Engineer: The target is an N-acetyltransferase domain-containing protein, possibly just one domain of it: MTRELVTVDELNLLQMDQYTELLEESRDEPMFYGKALDPKRPRQIVLDEEDNVVGAFEFTRTYWEGTYYWRANRPYVLKKYRGRGLMVPALRFWFLNRRPALAWIDEENIASIRLFFSLGFSKDKPGVMHGKQGHFYVLH

The starting design is a 64-residue minibinder: MDPDIEKAVAYARIMYEFRQRGLTSKEELRRYLRQNYPGLSPEDREAVIAIYLGLLEDSDRRLN

Computed backbone of the complex, before any changes:
């Protein structure tokens, strides 16, 4: 199955409806700490082989420890598409040319920790964000 | 619908229109929004323009 990444401006009208479903479903995600999606952040959209919207993530550049890092934040896969391993290949492809990269992951978010380890991230210093204990992870 | 979700969807629809019309400069994007979305606040106009230009830049990186 070939997966494709597009940005939100590349969605057709049917895919826009699927994106809306994704945004609505994701608002209840505990690891988003009660926040709705930020409309001002750019997003990558993960498509399946049939061009359905199956997932998304926000992306940004952030200054940390003396230089700029790429971040992919708040990855989300629609429940009906979970368990198919769709997000890992999408993130792996996205990070190929976007190094160094940084993530902060809540220590209780085991799924995200496993995901970012599988992408090649290494655990770095501890840090508190959103009132939660966690660590920064780095990919060079 | 959550107001932030409504705004995100509205931005996506506007950016779809930008893409369909091949608009790529800030001046073109502002003119289009003033003419076709006169009720959109200046803050929202500049926000959706900034997002779109950033997405175009990221898309070029993805393709190269």
């Amino acid at each position: 199955m070939t997966r494709e990444l597009v940005t939100v401006d590349e969605l057709n009208l049917l895919q826009m409806d699927q994106y809306t479903e994704l945004l609505e479903e994701s608002r209840d995600e505990p690891m988003f700490y009660g926040k709705a999606l930020d409309p001002k952040r750019p997003r990558q959209i993960v498509l399946d082989e049939e061009d359905n919207v199956v997932g998304a993530f926000e992306f940004t550049r952030t200054y940390w420890e003396g230089t700029y890092y790429w971040r992919a934040n708040r990855p989300y896969v629609l429940k009906k598409y979970r368990g198919r391993g769709l997000m890992v290949p999408a993130l792996r492809f996205w990070f190929l040319n976007r190094r160094p990269a940084l993530a902060w992951i809540d220590e209780e978010n085991i799924a995200s920790i496993r995901l970012f380890f599988s992408l090649g991230f290494s655990k770095d210093k501890p840090g508190v964000m959103h009132g939660k204990q966690g660590h920064f992870y780095v990919l060079h | 619908m959550d107001p932030d979700i409504e705004k995100a969807v509205a931005y996506a629809r506007i950016m779809y229109e930008f893409r369909q019309r091949g608009l790529t400069s800030k001046e073109e994007l502002r003119r289009y929004l003033r003419q076709n979305y006169p009720g959109l606040s200046p803050e929202d106009r500049e926000a959706v323009i900034a997002i779109y230009l950033g997405l175009l830049e990221d898309s070029d990186r993805r393709l190269n």

Where does it sit?

Analyst: Its first helix lies against target Met16, Thr20 and Pro39, its third against Lys40, Pro42, Phe59 and Arg98, and both reach the acidic Asp9 and Glu10. All structures and binding outcomes here are computed, not measured.

Engineer: If the binder carries Tyr16→Asn and Ile51→Val, does binding get stronger?

Analyst: Yes, predicted binding strengthens, making this the current lead. Tyr16 rests against target Leu11, whereas Asn16 hydrogen-bonds to the backbone of target Asp9 and Leu11. Val51 keeps target Lys40 and adds Pro42. Neither substitution can be credited separately.

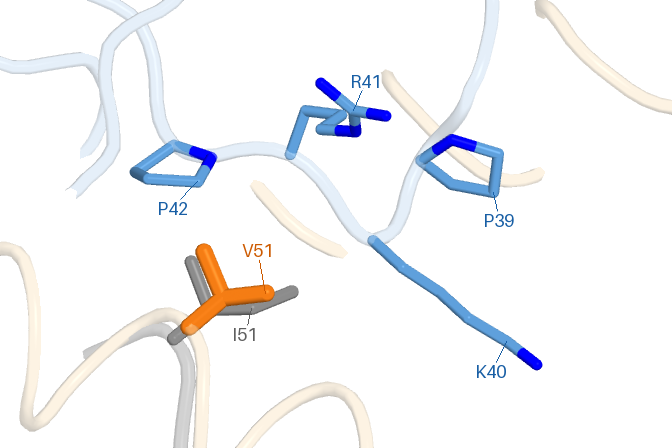
Ile51→Val beside target Lys40 and Pro42, with the old side chain gray, the new one orange and target residues blue. The close-ups each come from a single predicted structure, whose polar contacts are dashed; the description keeps to bonds found in a majority of the models.

Engineer: Is Arg13→Ile an upgrade or a downgrade?

Analyst: A large predicted downgrade, with no reliable binding pose. Binder Arg13 only grazes target Met16, so its contacts don't explain the loss.

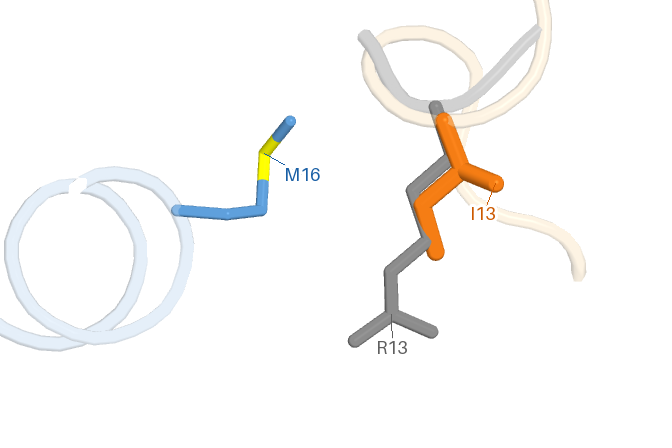
Arg13→Ile overlaid on the earlier pose, near target Met16.

Engineer: Is Val51→Asp likely to gain or lose affinity?

Analyst: It is expected to lose heavily, and no longer docks convincingly. Valine lies against target Lys40 and Pro42; burying a carboxylate there is probably costly, despite the nearby lysine.

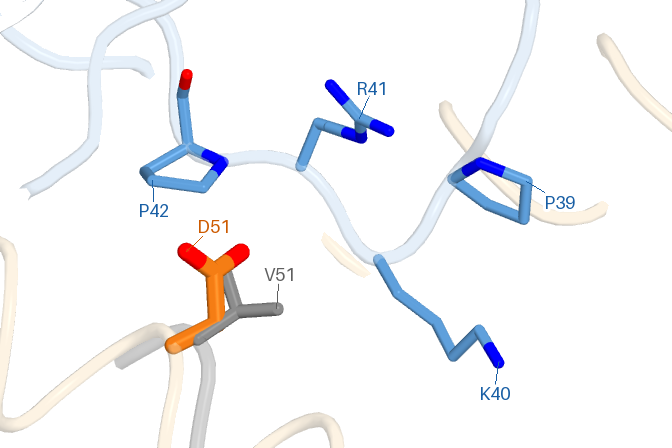
Val51→Asp beside target Pro39 through Pro42.

Engineer: Does Lys7→Trp with Arg13→Lys compromise recognition?

Analyst: Yes, modelled recognition suffers. Trp7 touches target Pro39 as lysine does, and Lys13 makes fuller contact with target Met16. Neither observation explains the decline or identifies the substitution responsible.

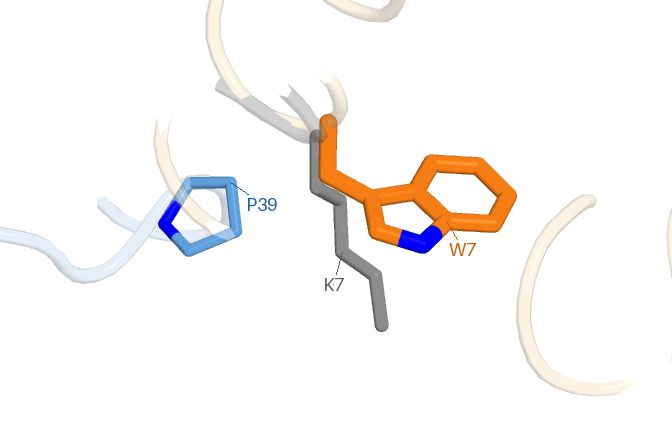
Lys7→Trp beside target Pro39.

Engineer: How does Asn16→Arg compare with the current lead?

Analyst: It matches it closely in predicted affinity and isn't kept. Arginine retains the backbone hydrogen bond to target Leu11, loses the one to Asp9 and reaches Leu13, plausibly an even trade.

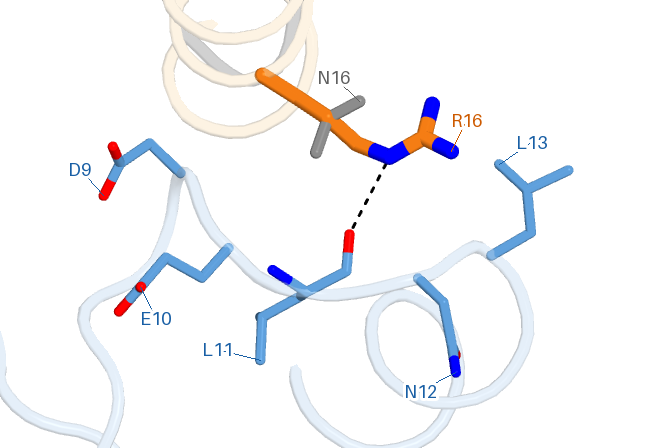
Asn16→Arg along target Asp9 through Leu13.

Engineer: Rate Asp58→Asn: helps, hurts, or neutral?

Analyst: It hurts badly in the prediction, leaving no dependable pose. Asp58, on the binder's third helix, hydrogen-bonds to target Gln44 and Trp94 and forms a salt bridge with Arg98. Asparagine is similar in size but neutral, suggesting that the carboxylate matters.

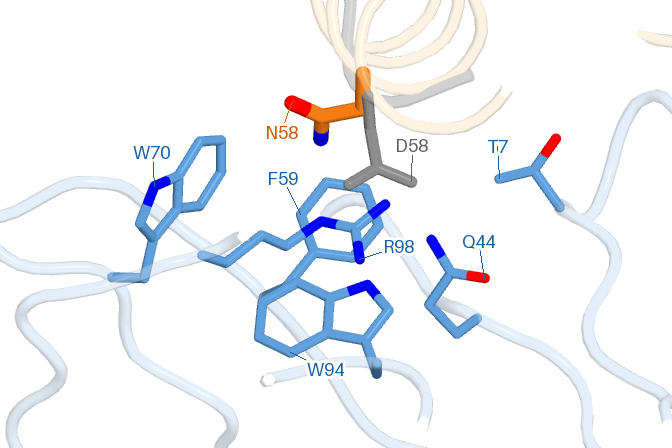
Asp58→Asn overlaid on the earlier pose, among target Gln44, Trp94 and Arg98.

Engineer: Would Asn16→Asp with Asp58→Glu strengthen binding?

Analyst: No, predicted binding weakens sharply, and the placement becomes uncertain. Asp16 would replace a hydrogen-bond donor with negative charge near target Asp9, while Glu58 may be too long for aspartate's polar network. Either could be responsible.

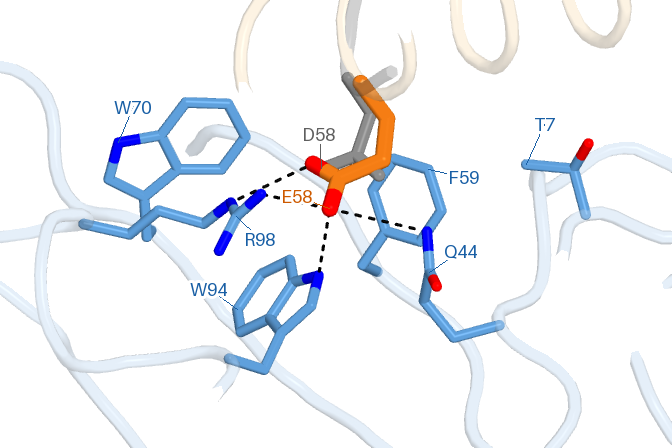
Asp58→Glu among target Gln44, Trp94 and Arg98.

Engineer: Is the Ser59→Tyr design an upgrade or a downgrade?

Analyst: A predicted downgrade. Serine, on the third helix, only brushes target Thr7, while tyrosine hydrogen-bonds to Thr7 and Glu10. Those added contacts leave the decline unexplained.

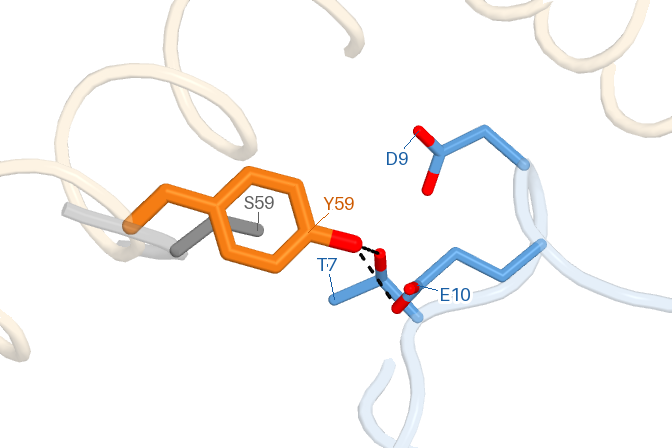
Ser59→Tyr near target Thr7, Asp9 and Glu10.

Engineer: Should Leu55→Ile gain or lose affinity?

Analyst: It is expected to gain, and becomes the current lead. Isoleucine keeps target Thr7 and Pro42 but draws back from Asp9 and Phe59, while binder Val9 picks up target Met16. Branching nearer the backbone may seat the helices better.

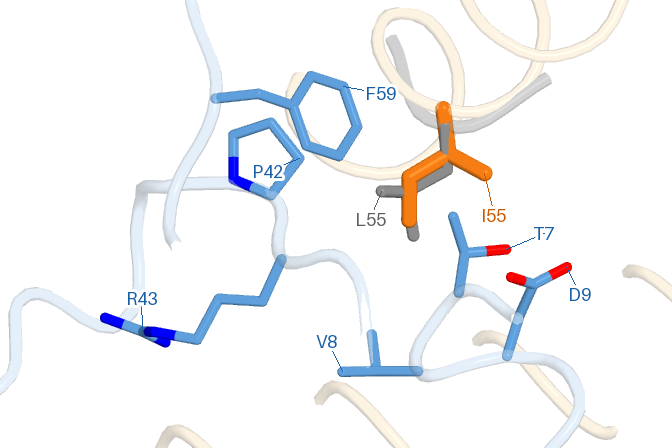
Leu55→Ile among target Thr7, Asp9, Pro42 and Phe59.

Engineer: Does Val51→Trp compromise recognition?

Analyst: Yes, severely, according to the prediction. Tryptophan keeps target Pro42 and trades Lys40 for Pro39 and Arg41, even hydrogen-bonding to the latter's backbone. Binder Val9 loses target Met16, so the bulky ring may shift the whole binder.

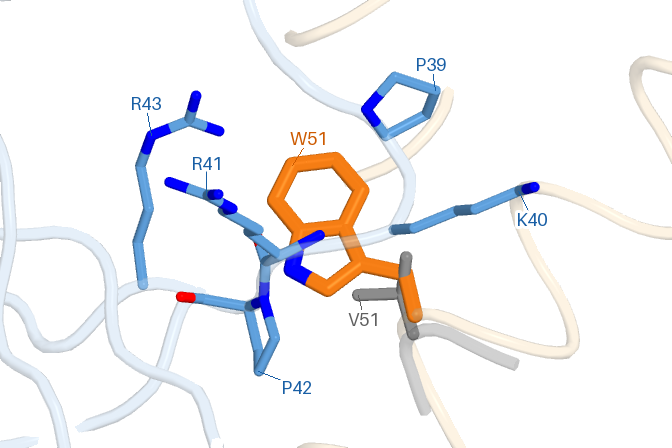
Val51→Trp beside target Pro39 through Arg43.

Engineer: How does Arg61→Ala compare with the current lead?

Analyst: It outperforms it in predicted affinity and is carried forward. Binder Arg61 sits near the target's own Arg61. Alanine preserves the contact with target Trp70 while probably relieving repulsion between those positive charges. Binder Asp58 also gains contact with Trp70.

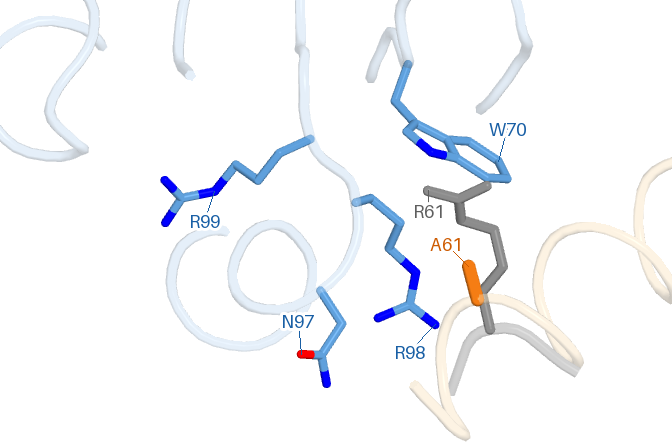
Binder Arg61→Ala near target Trp70 and Arg98.

Engineer: Does Ser59→Lys help, hurt, or make no difference?

Analyst: It helps predicted binding, giving a new current lead. Serine has no steady partner, whereas lysine forms salt bridges with target Asp9 and Glu10, although binder Arg19 loses its bridge to Glu10. Given tyrosine's result, matching the charge seems more useful than simply reaching this patch.

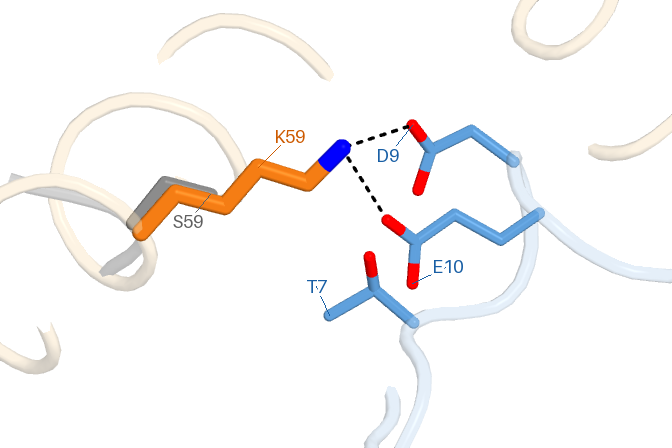
Ser59→Lys near target Thr7, Asp9 and Glu10.

Engineer: With Tyr11→Thr, would binding get stronger?

Analyst: No, it is predicted to weaken. The tyrosine on the first helix lies against target Pro39, which threonine scarcely reaches. Aromatic rings pair well with proline, and losing that surface is the likely cost.

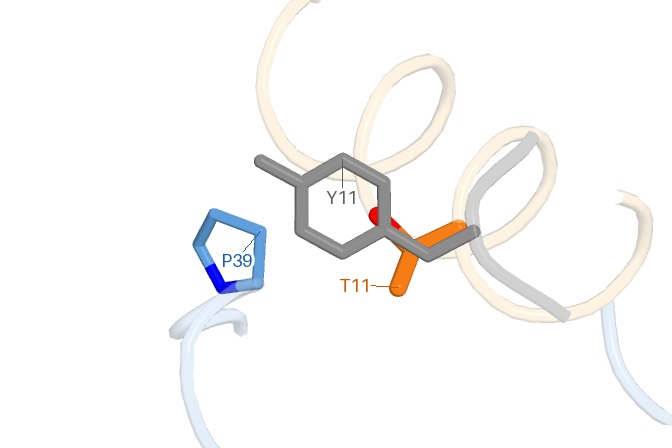
Tyr11→Thr beside target Pro39.

Engineer: Is Met15→Ala with Gly54→Ile an upgrade or a downgrade?

Analyst: Neither; it is a computed sideways move and isn't kept. Ala15 still touches target Asp9, and Ile54 meets target Pro42 and Phe59, where glycine only skims Phe59. The effects could be small or could cancel.

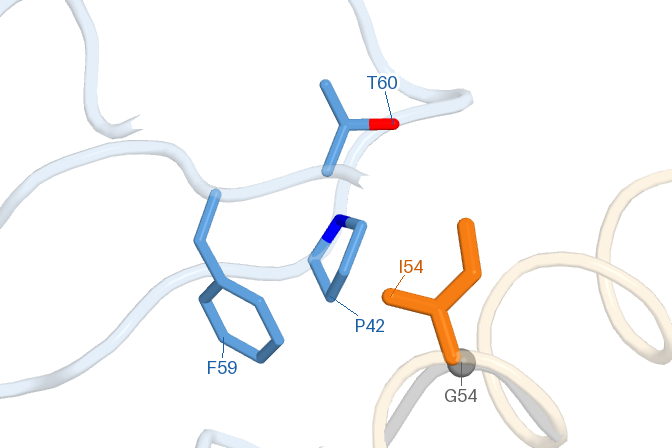
Gly54→Ile near target Pro42 and Phe59.

Engineer: Assess Ile5→Thr with Arg13→Ser: affinity gained or lost?

Analyst: A large loss is predicted, with no trustworthy pose. Binder Ile5 nestles against target Leu23, Glu24 and Arg27, and threonine offers less nonpolar surface. But replacing Arg13 with isoleucine is damaging on its own, so Ser13 could also be responsible.

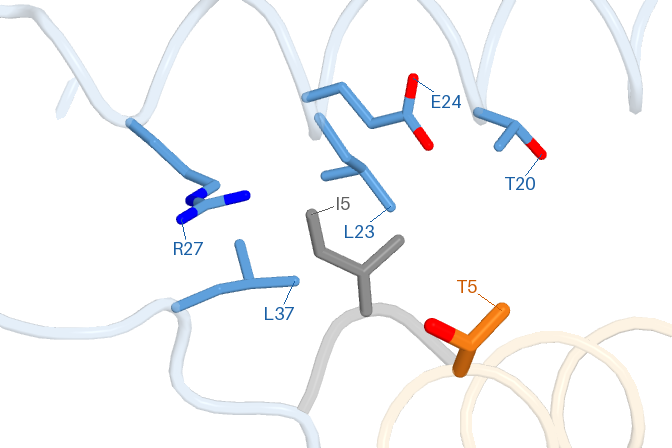
Ile5→Thr overlaid on the earlier pose, near target Leu23, Glu24 and Arg27.

Engineer: Does Glu43→Lys compromise recognition?

Analyst: No, modelled recognition is essentially unaffected, and the current lead stays. Glutamate's salt bridge to target Lys40 disappears, and lysine finds no lasting partner. That bridge apparently contributes little, as is common for ion pairs exposed to water.

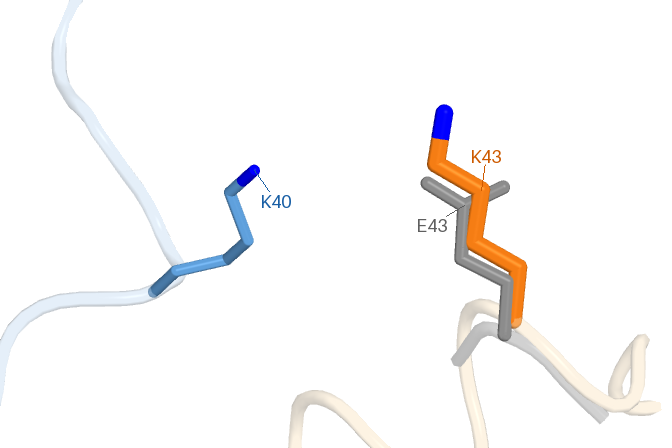
Glu43→Lys near target Lys40.

Engineer: How does a design with Arg19→Asn and Glu57→Tyr compare with the current lead?

Analyst: It falls far short in predicted affinity and has no credible pose. Arg19 hydrogen-bonds to the backbone of target Asp9, while Glu57 touches target Trp70 and forms a salt bridge with target Arg61. Asparagine may lack the reach and tyrosine lacks the charge, but their effects can't be separated.

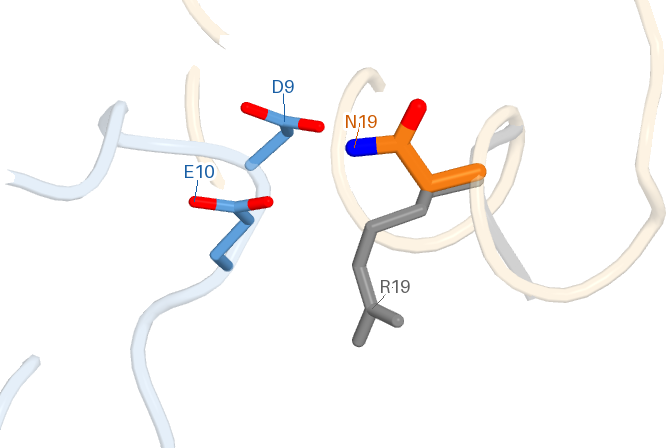
Arg19→Asn overlaid on the earlier pose, beside target Asp9 and Glu10.

Engineer: Rate Ala12→Met with Met15→Ala: helps, hurts, or neutral?

Analyst: Neutral in the prediction, so neither is adopted. Met12 keeps target Val8 and Met16 and adds Tyr19, while Ala15 still meets Asp9. Binder Met1 and Val9 lose contact with target Thr20 and Met16, respectively, perhaps offsetting the addition.

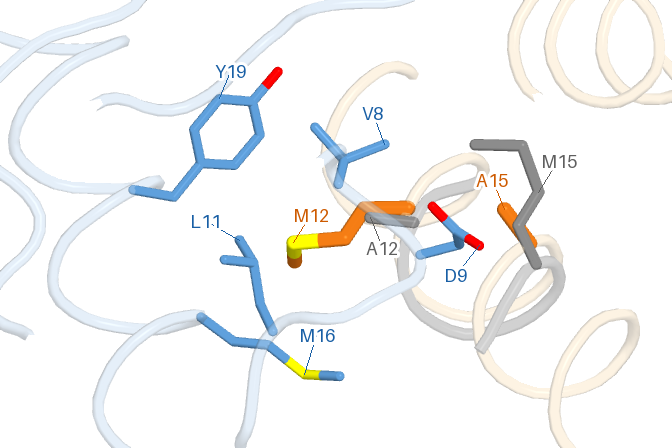
Ala12→Met and Met15→Ala near target Val8, Asp9, Met16 and Tyr19.

Engineer: Which design is best overall?

Analyst: The one carrying Tyr16→Asn, Ile51→Val, Leu55→Ile, Ser59→Lys and Arg61→Ala, with a confidently modelled interface and far better predicted binding than the start: MDPDIEKAVAYARIMNEFRQRGLTSKEELRRYLRQNYPGLSPEDREAVIAVYLGILEDKDARLN

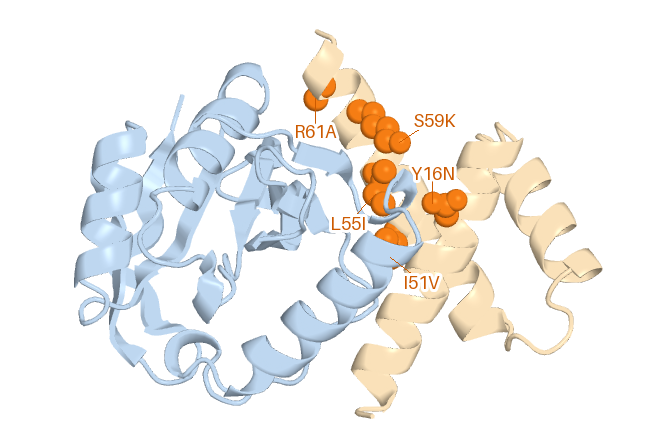
The final complex, with the target pale blue, the binder pale orange and side chains that differ from the start as orange spheres.

Engineer: What does this target want from a binder?

Analyst: On the binder's third helix, the predictions favor matched charges: Asp58 facing target Gln44, Trp94 and Arg98, Lys59 facing Asp9 and Glu10, and a small, neutral Ala61 beside Trp70. They also favor compact, nonpolar Val51 and Ile55 around target Pro42.

On the first helix, they favor aromatic Tyr11 against target Pro39 and retaining Arg13, for unclear reasons. Position 16 accepts asparagine or arginine, both able to donate hydrogen bonds to the target's backbone. Binder Ile5, Arg19 and Glu57 look worth preserving, though that evidence comes from paired substitutions.

They disfavor aspartate or tryptophan at binder position 51, neutralizing 58, tyrosine at 59 and arginine at 61. Extra contacts alone don't ensure better predicted binding; size and charge have to suit the site.